# Designing a minibinder for a DUF6508 domain-containing protein

Our target is a DUF6508 domain-containing protein from Actinomycetes.

Target sequence: MDAIPLIAAGIELLESGYVVEWTPSRETASGTITMPYPRYDSRLLEALSSASQLVGTDFDYVSHVDEVAGLNVKEMSRANLSTFLTWVQRSERFCDGAIDGFVQDGRVLQALRRAIELGSNAGARPMS

Starting minibinder: NLDKILREKLLEKVKIFIKDLKEFIKKNIKDEKLKRKLLRMVEKFDVDVKEQKTYKEAKQSLEDFMLIISQNNKLVAKFVKKWVASN

Computed backbone of the complex, before any changes:
């Protein structure tokens, strides 16, 4: 599957005003209180995965996060963006709602747009 | 089988780390919402690290977790830094 259409669908979702749904806290029959967790639209998750396919995955992102945490996402190099996208997606593994934080501050949308810019240029033929 | 030995030794250290980290969070984090969030993160890590089949993967799980939980709270970040220095 071509990554760019999937990234574009995620961009359209976010531009439409998508708000991440959270399940509510509830008490189980045993008295245990469950914590809220996010239910991400599959288009968002697929767009993030496709963006990483397009620009690369940084398997050493832990050592690179400090370099990208303060950068303007719109101006990230391919390497910076691969680190950022890896960090965003890996964060959710241990922290419910990490992706939502990046959605709410606008950096996921910026990252998806930047991925298309970088991925489109990588395949572009020079024009004279 | 060097990989199995290294992985088992890592998991022994991780078991103690998890125990000590949970105790630290329960004692020192006063915001109940944050406390529950941090404890849930520790529980997710406990499951994840045991699912890794190689030493390299288990070590990666630990490194990922230490970064991510440290970004969530300054006191926890300090605890993790001290643990890394001692281990």

Every structure and binding effect here is a computed estimate that would need confirming by experiment.

## Charged positions on the binder's helices

We begin with histidine in place of the binder's Arg40, on helix 2. Against the target, this form is predicted to perform better than the starting design. Arginine makes a salt bridge with the target's Asp96. Histidine hydrogen-bonds to the same aspartate and also rests against the target's Met35, so its compact ring may suit a spot with both polar and nonpolar neighbours. We keep His40, and this becomes our baseline, the design to beat.

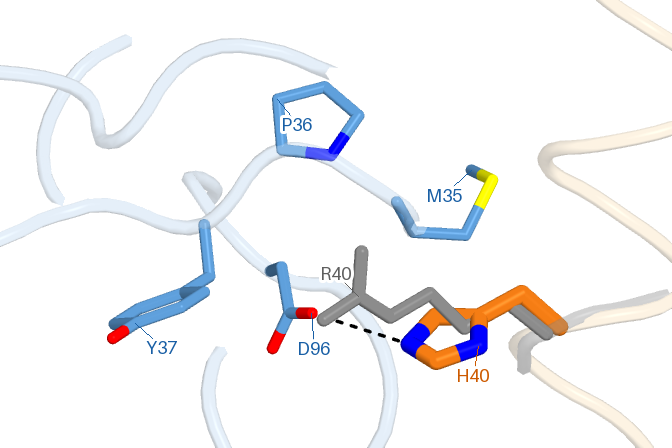
Histidine in place of Arg40 near the target's Met35 and Asp96, with the old side chain gray, the new one orange and target residues blue. Throughout, dashed lines are the polar contacts of just the one model drawn; the discussion ignores those that don't recur across predictions.

With isoleucine in place of Asp64, on the binder's helix 3, the interface is expected to become much weaker. Aspartate hydrogen-bonds to the target's Tyr61, lies against it, and forms salt bridges with Arg90 and Arg93. Isoleucine offers neither charge nor hydrogen bonding, which may be why the variant cannot be placed reliably on the target. Asp64 stays.

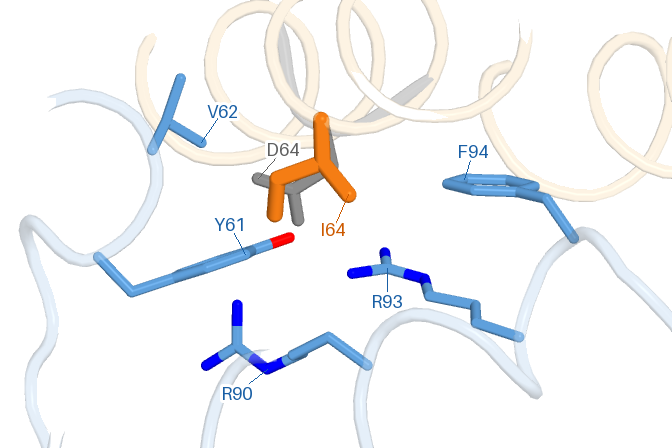
Isoleucine in place of Asp64, laid onto the baseline pose, with the target's Tyr61, Arg90 and Arg93.

For lysine in place of the binder's neighbouring Glu63, predicted binding improves. Glutamate only grazes the target's Val62, and lysine only grazes Val62 and Asp60, so direct contacts explain little. Perhaps a positive charge is more comfortable than a negative one near that aspartate. Lys63 joins His40 in the baseline.

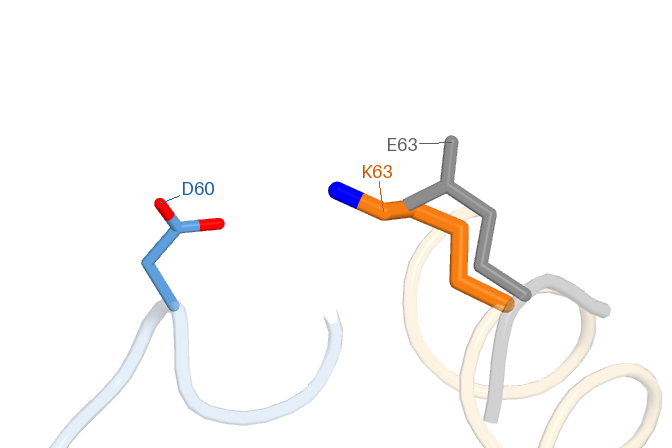
Lysine in place of Glu63, with the target's Asp60.

Now compare glutamine in place of Asp48, on helix 2, with the baseline: the prediction is about equivalent. Aspartate forms a salt bridge with the target's Arg93 and touches Phe94. Glutamine touches both and hydrogen-bonds to the Arg93 backbone, while the binder's Asp64 gains contact with Phe94. These gains seem to offset the lost charge pairing. We keep Asp48.

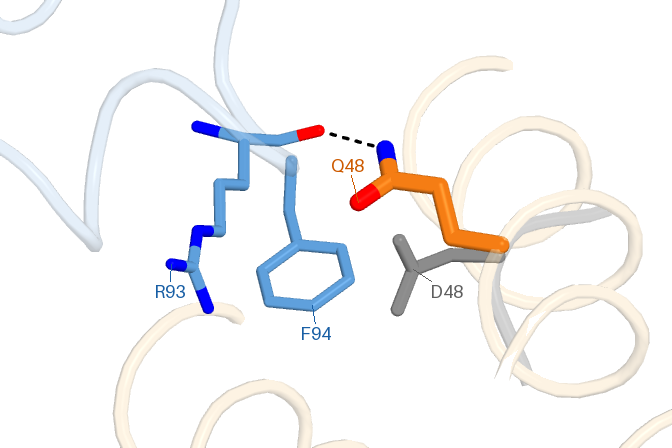
Glutamine in place of Asp48, with the target's Arg93 and Phe94.

With asparagine in place of Lys82, on helix 4, the binder is predicted to perform on a par with the baseline. Neither side chain makes lasting contact with the target, so the swap has little to act on. We leave it behind.

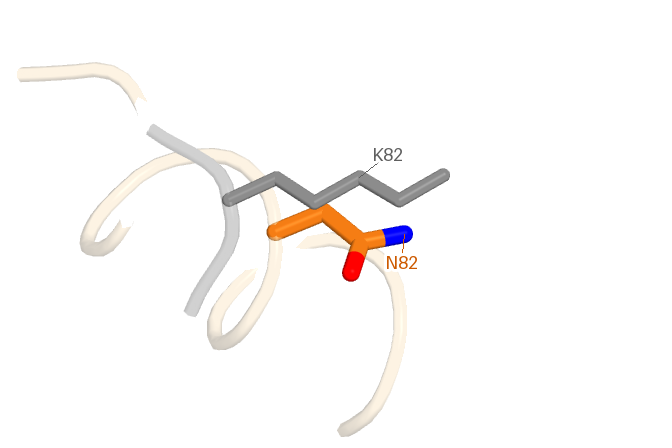
Asparagine in place of Lys82, with no target residue close enough to be drawn.

## The nonpolar face of helix 3

Put asparagine in place of the binder's Leu67, and the modelled interface becomes far weaker. Leucine nestles against the target's Tyr61 and Val62, whereas asparagine keeps only Val62. The hydrogen bond from the binder's Gln71 to the target's Trp87 also disappears. A small polar amide appears to be a poor cover for this hydrophobic patch, and Leu67 stays.

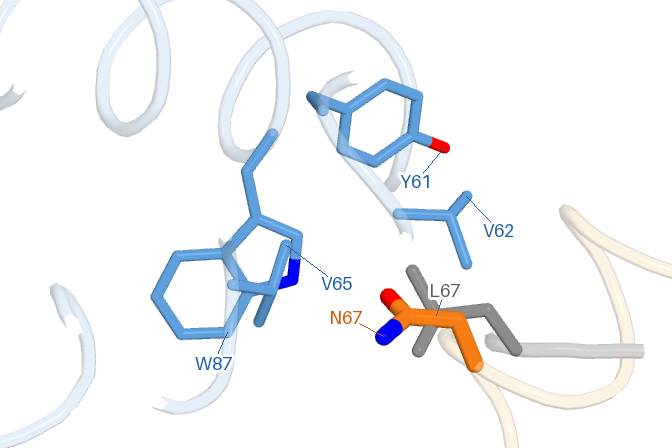
Asparagine in place of Leu67, with the target's Tyr61, Val62, Val65 and Trp87.

For leucine in place of the binder's Phe65, predicted binding persists roughly unchanged. Both side chains meet the target's Phe94, suggesting that this contact does not require an aromatic partner. Nearby, the binder's Asp64 gains contact with Phe94 and its Ile68 loses it. The baseline keeps Phe65.

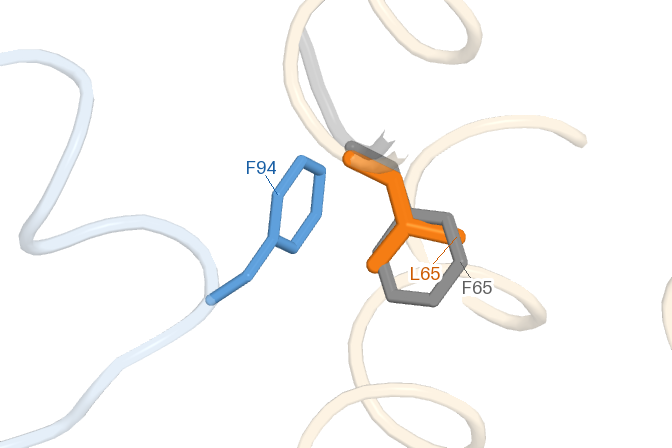
Leucine in place of Phe65, with the target's Phe94.

Next, methionine in place of the binder's Ile68, set against the baseline: much weaker in the prediction. Isoleucine sits against the target's Ser91 and Phe94. Methionine keeps Ser91 but trades Phe94 for Tyr61, and the binder's His40 loses touch with the target's Met35. The longer, unbranched chain may fit poorly enough to shift the interface. We keep Ile68.

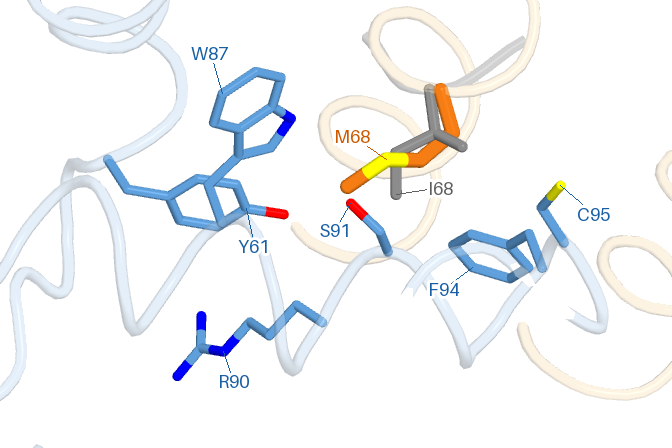
Methionine in place of Ile68, with the target's Tyr61, Ser91 and Phe94.

## Around the target's Phe94

With glutamate in place of Lys44, on helix 2, the binder is predicted to perform far worse than the baseline. Lysine lies along the target's Phe94 and Asp96 and forms a salt bridge with the latter. The glutamate variant yields no trustworthy binding arrangement, plausibly because an attraction to Asp96 has turned into a repulsion. Lys44 stays.

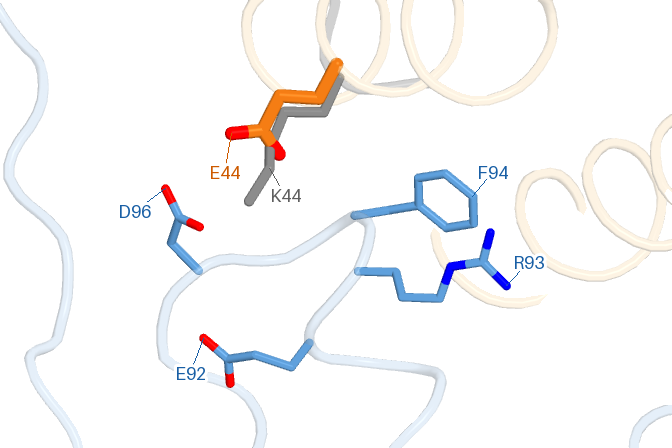
Glutamate in place of Lys44, laid onto the baseline pose, with the target's Phe94 and Asp96.

With tryptophan in place of the binder's Phe65, the interface is expected to become much weaker. Tryptophan still meets the target's Phe94, so the contacts do not explain the drop. Since leucine is tolerated here, we might suspect that the double ring is simply too bulky. We drop this swap.

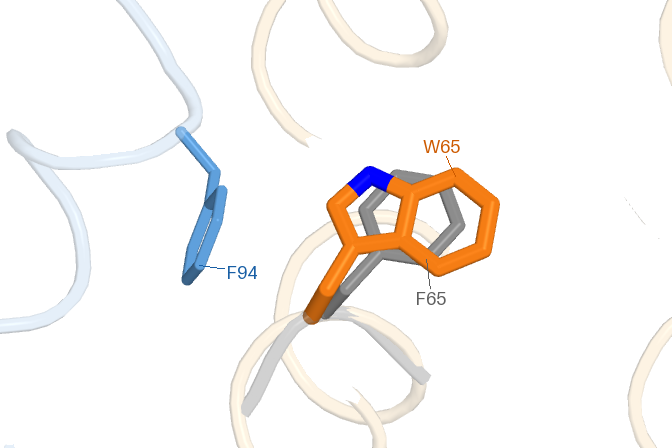
Tryptophan in place of Phe65, with the target's Phe94.

For methionine in place of the binder's Asp64, predicted binding deteriorates sharply. As with isoleucine, the variant's position on the target is uncertain. A branched and a flexible hydrophobic chain fare alike, which suggests that the problem is losing aspartate's polar bonds to the target's Tyr61, Arg90 and Arg93. We keep the aspartate.

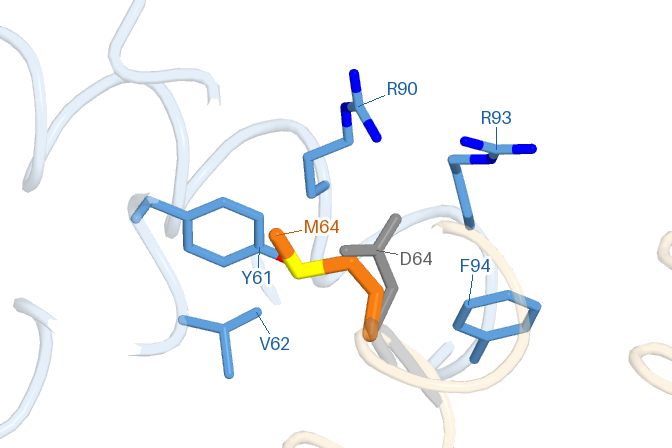
Methionine in place of Asp64, laid onto the baseline pose, with the target's Tyr61, Arg90 and Arg93.

How does glutamine in place of the binder's Lys44 compare with the baseline? It is predicted to be far weaker. Glutamine still touches the target's Phe94, and the binder's Asp64 now does too, but lysine's contact and salt bridge with the target's Asp96 are gone. Because a neutral chain also fares badly, repulsion is probably only part of glutamate's trouble: the positive charge itself seems to matter. Lys44 remains.

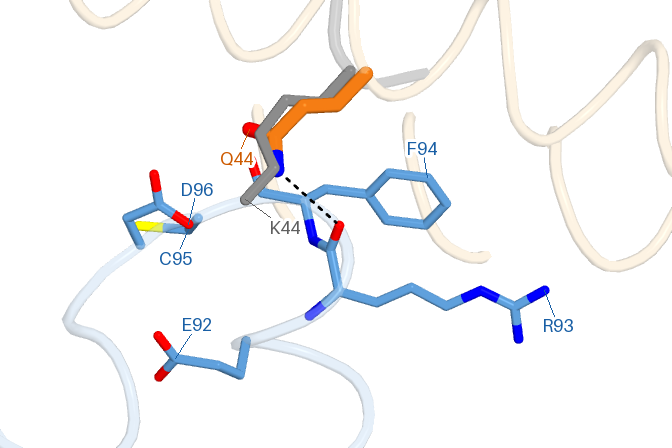
Glutamine in place of Lys44, with the target's Phe94 and Asp96.

With valine in place of the binder's Ile68, the design is predicted to perform about as well as the baseline. Valine preserves the contacts with the target's Ser91 and Phe94, and the binder's Asp64 gains one with Phe94. It is a carbon smaller but branches in the same way, which apparently suffices. With no clear gain, we keep isoleucine.

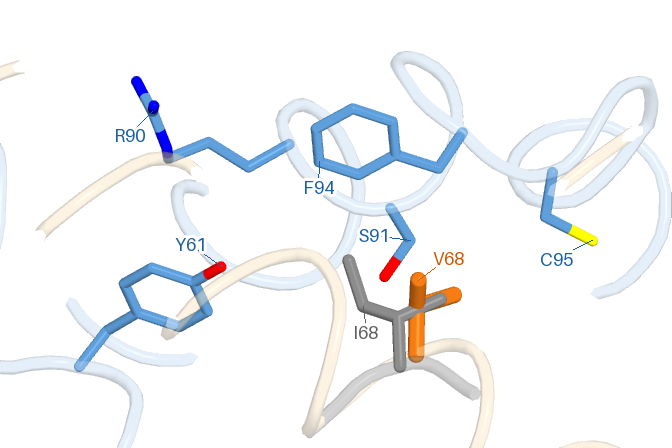
Valine in place of Ile68, with the target's Ser91 and Phe94.

Put alanine in place of Ile68, and the modelled interface becomes weaker. Alanine loses the target's Ser91 and only skims Phe94. The binder's Asp64 picks up contact with Phe94, but its His40 loses the hydrogen bond to the target's Asp96. A lone methyl group probably leaves this space underfilled, and the baseline stands.

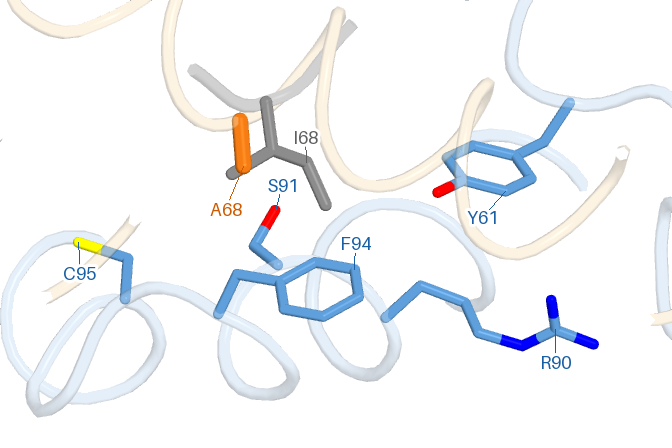
Alanine in place of Ile68, with the target's Ser91 and Phe94.

For lysine in place of Ile68, predicted binding deteriorates greatly. No dependable bound structure emerges, so we have no new contacts to inspect. A long, charged chain is presumably ill suited to the space isoleucine fills against the target's Ser91 and Phe94, especially with the target's Arg90 and Arg93 nearby. Ile68 stays.

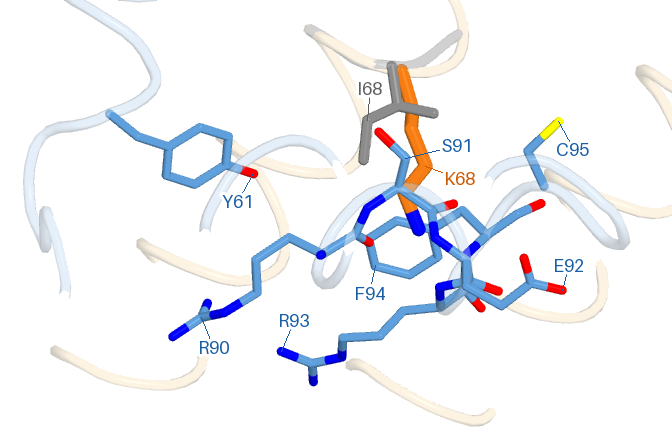
Lysine in place of Ile68, laid onto the baseline pose, with the target's Arg90, Ser91, Arg93 and Phe94.

## The edges of the interface

Take tryptophan in place of Gln52, in a binder loop, against the baseline: about equivalent, by prediction. Glutamine just brushes the target's Arg93, and tryptophan finds no consistent contact at all. The large ring seems to have no partner here, and we do not adopt it.

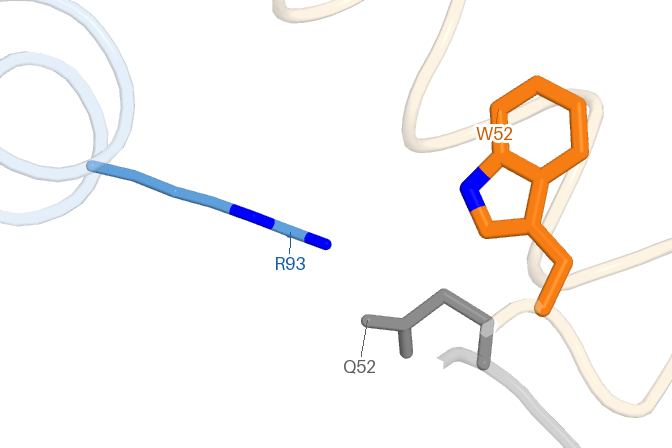
Tryptophan in place of Gln52, with the target's Arg93.

With tryptophan in place of Gln60, on helix 3, the binder is predicted to perform on a par with the baseline. Glutamine makes only glancing contact with the target's Phe59, Tyr61, Val62 and Arg90. Tryptophan settles against Phe59, but this aromatic pairing at the rim apparently adds little overall. We keep Gln60.

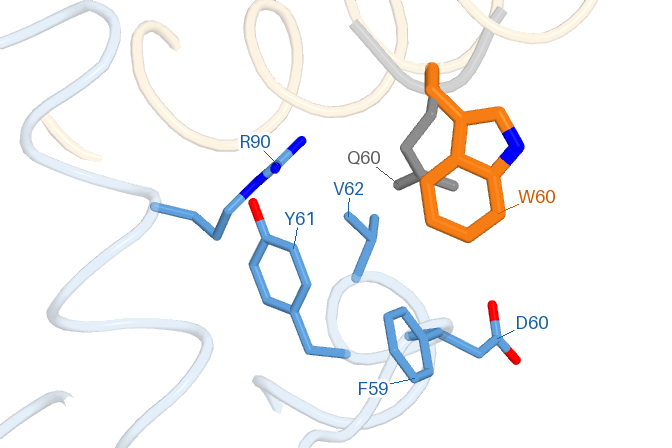
Tryptophan in place of Gln60, with the target's Phe59, Tyr61, Val62 and Arg90.

## What this target wants

Our best design carries histidine in place of Arg40 and lysine in place of Glu63. It is predicted to bind far better than the starting design, and its interface is modelled with confidence.

Final minibinder: NLDKILREKLLEKVKIFIKDLKEFIKKNIKDEKLKRKLLHMVEKFDVDVKEQKTYKEAKQSLKDFMLIISQNNKLVAKFVKKWVASN

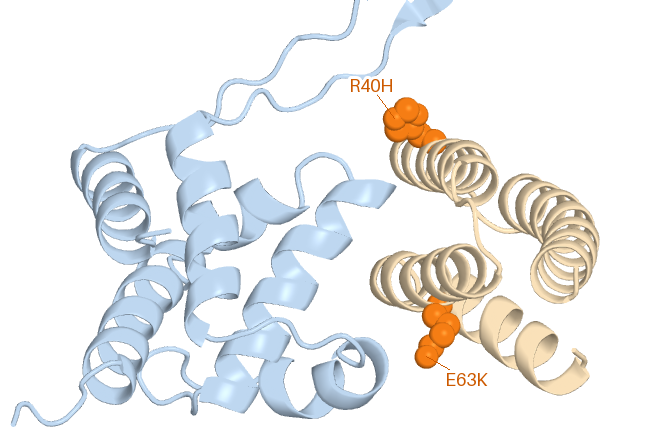
The whole final complex, with the target pale blue, the binder pale orange and the changed side chains, His40 and Lys63, as orange spheres.

The predictions favor a binder that surrounds the target's Phe94 with well-fitted nonpolar side chains. Binder position 68 does best with a compact, branched one, isoleucine or valine, while position 65 accepts phenylalanine or leucine. Leu67 covers the target's Tyr61 and Val62. The binder's Met41 and Phe45 also meet Phe94, and its Gln71 hydrogen-bonds to the target's Trp87, although these positions are untested.

Around that core, the predictions favor complementary charges and hydrogen bonds. The binder's Lys44 pairs with the target's Asp96, and its Asp64 engages the target's Tyr61, Arg90 and Arg93. Histidine is preferred to arginine at binder position 40, where it reaches both Met35 and Asp96 on the target, and lysine is preferred to glutamate at 63. Position 48 is more forgiving, taking aspartate or glutamine.

The predictions argue against removing the binder's positive charge at 44, making 64 hydrophobic, putting a small polar residue at 67, enlarging 65 to tryptophan, or making 68 long, charged or very small. The swaps at 52, 60 and 82 make little difference, so on this target, fit and charge at the centre appear to count for more than added bulk at the rim.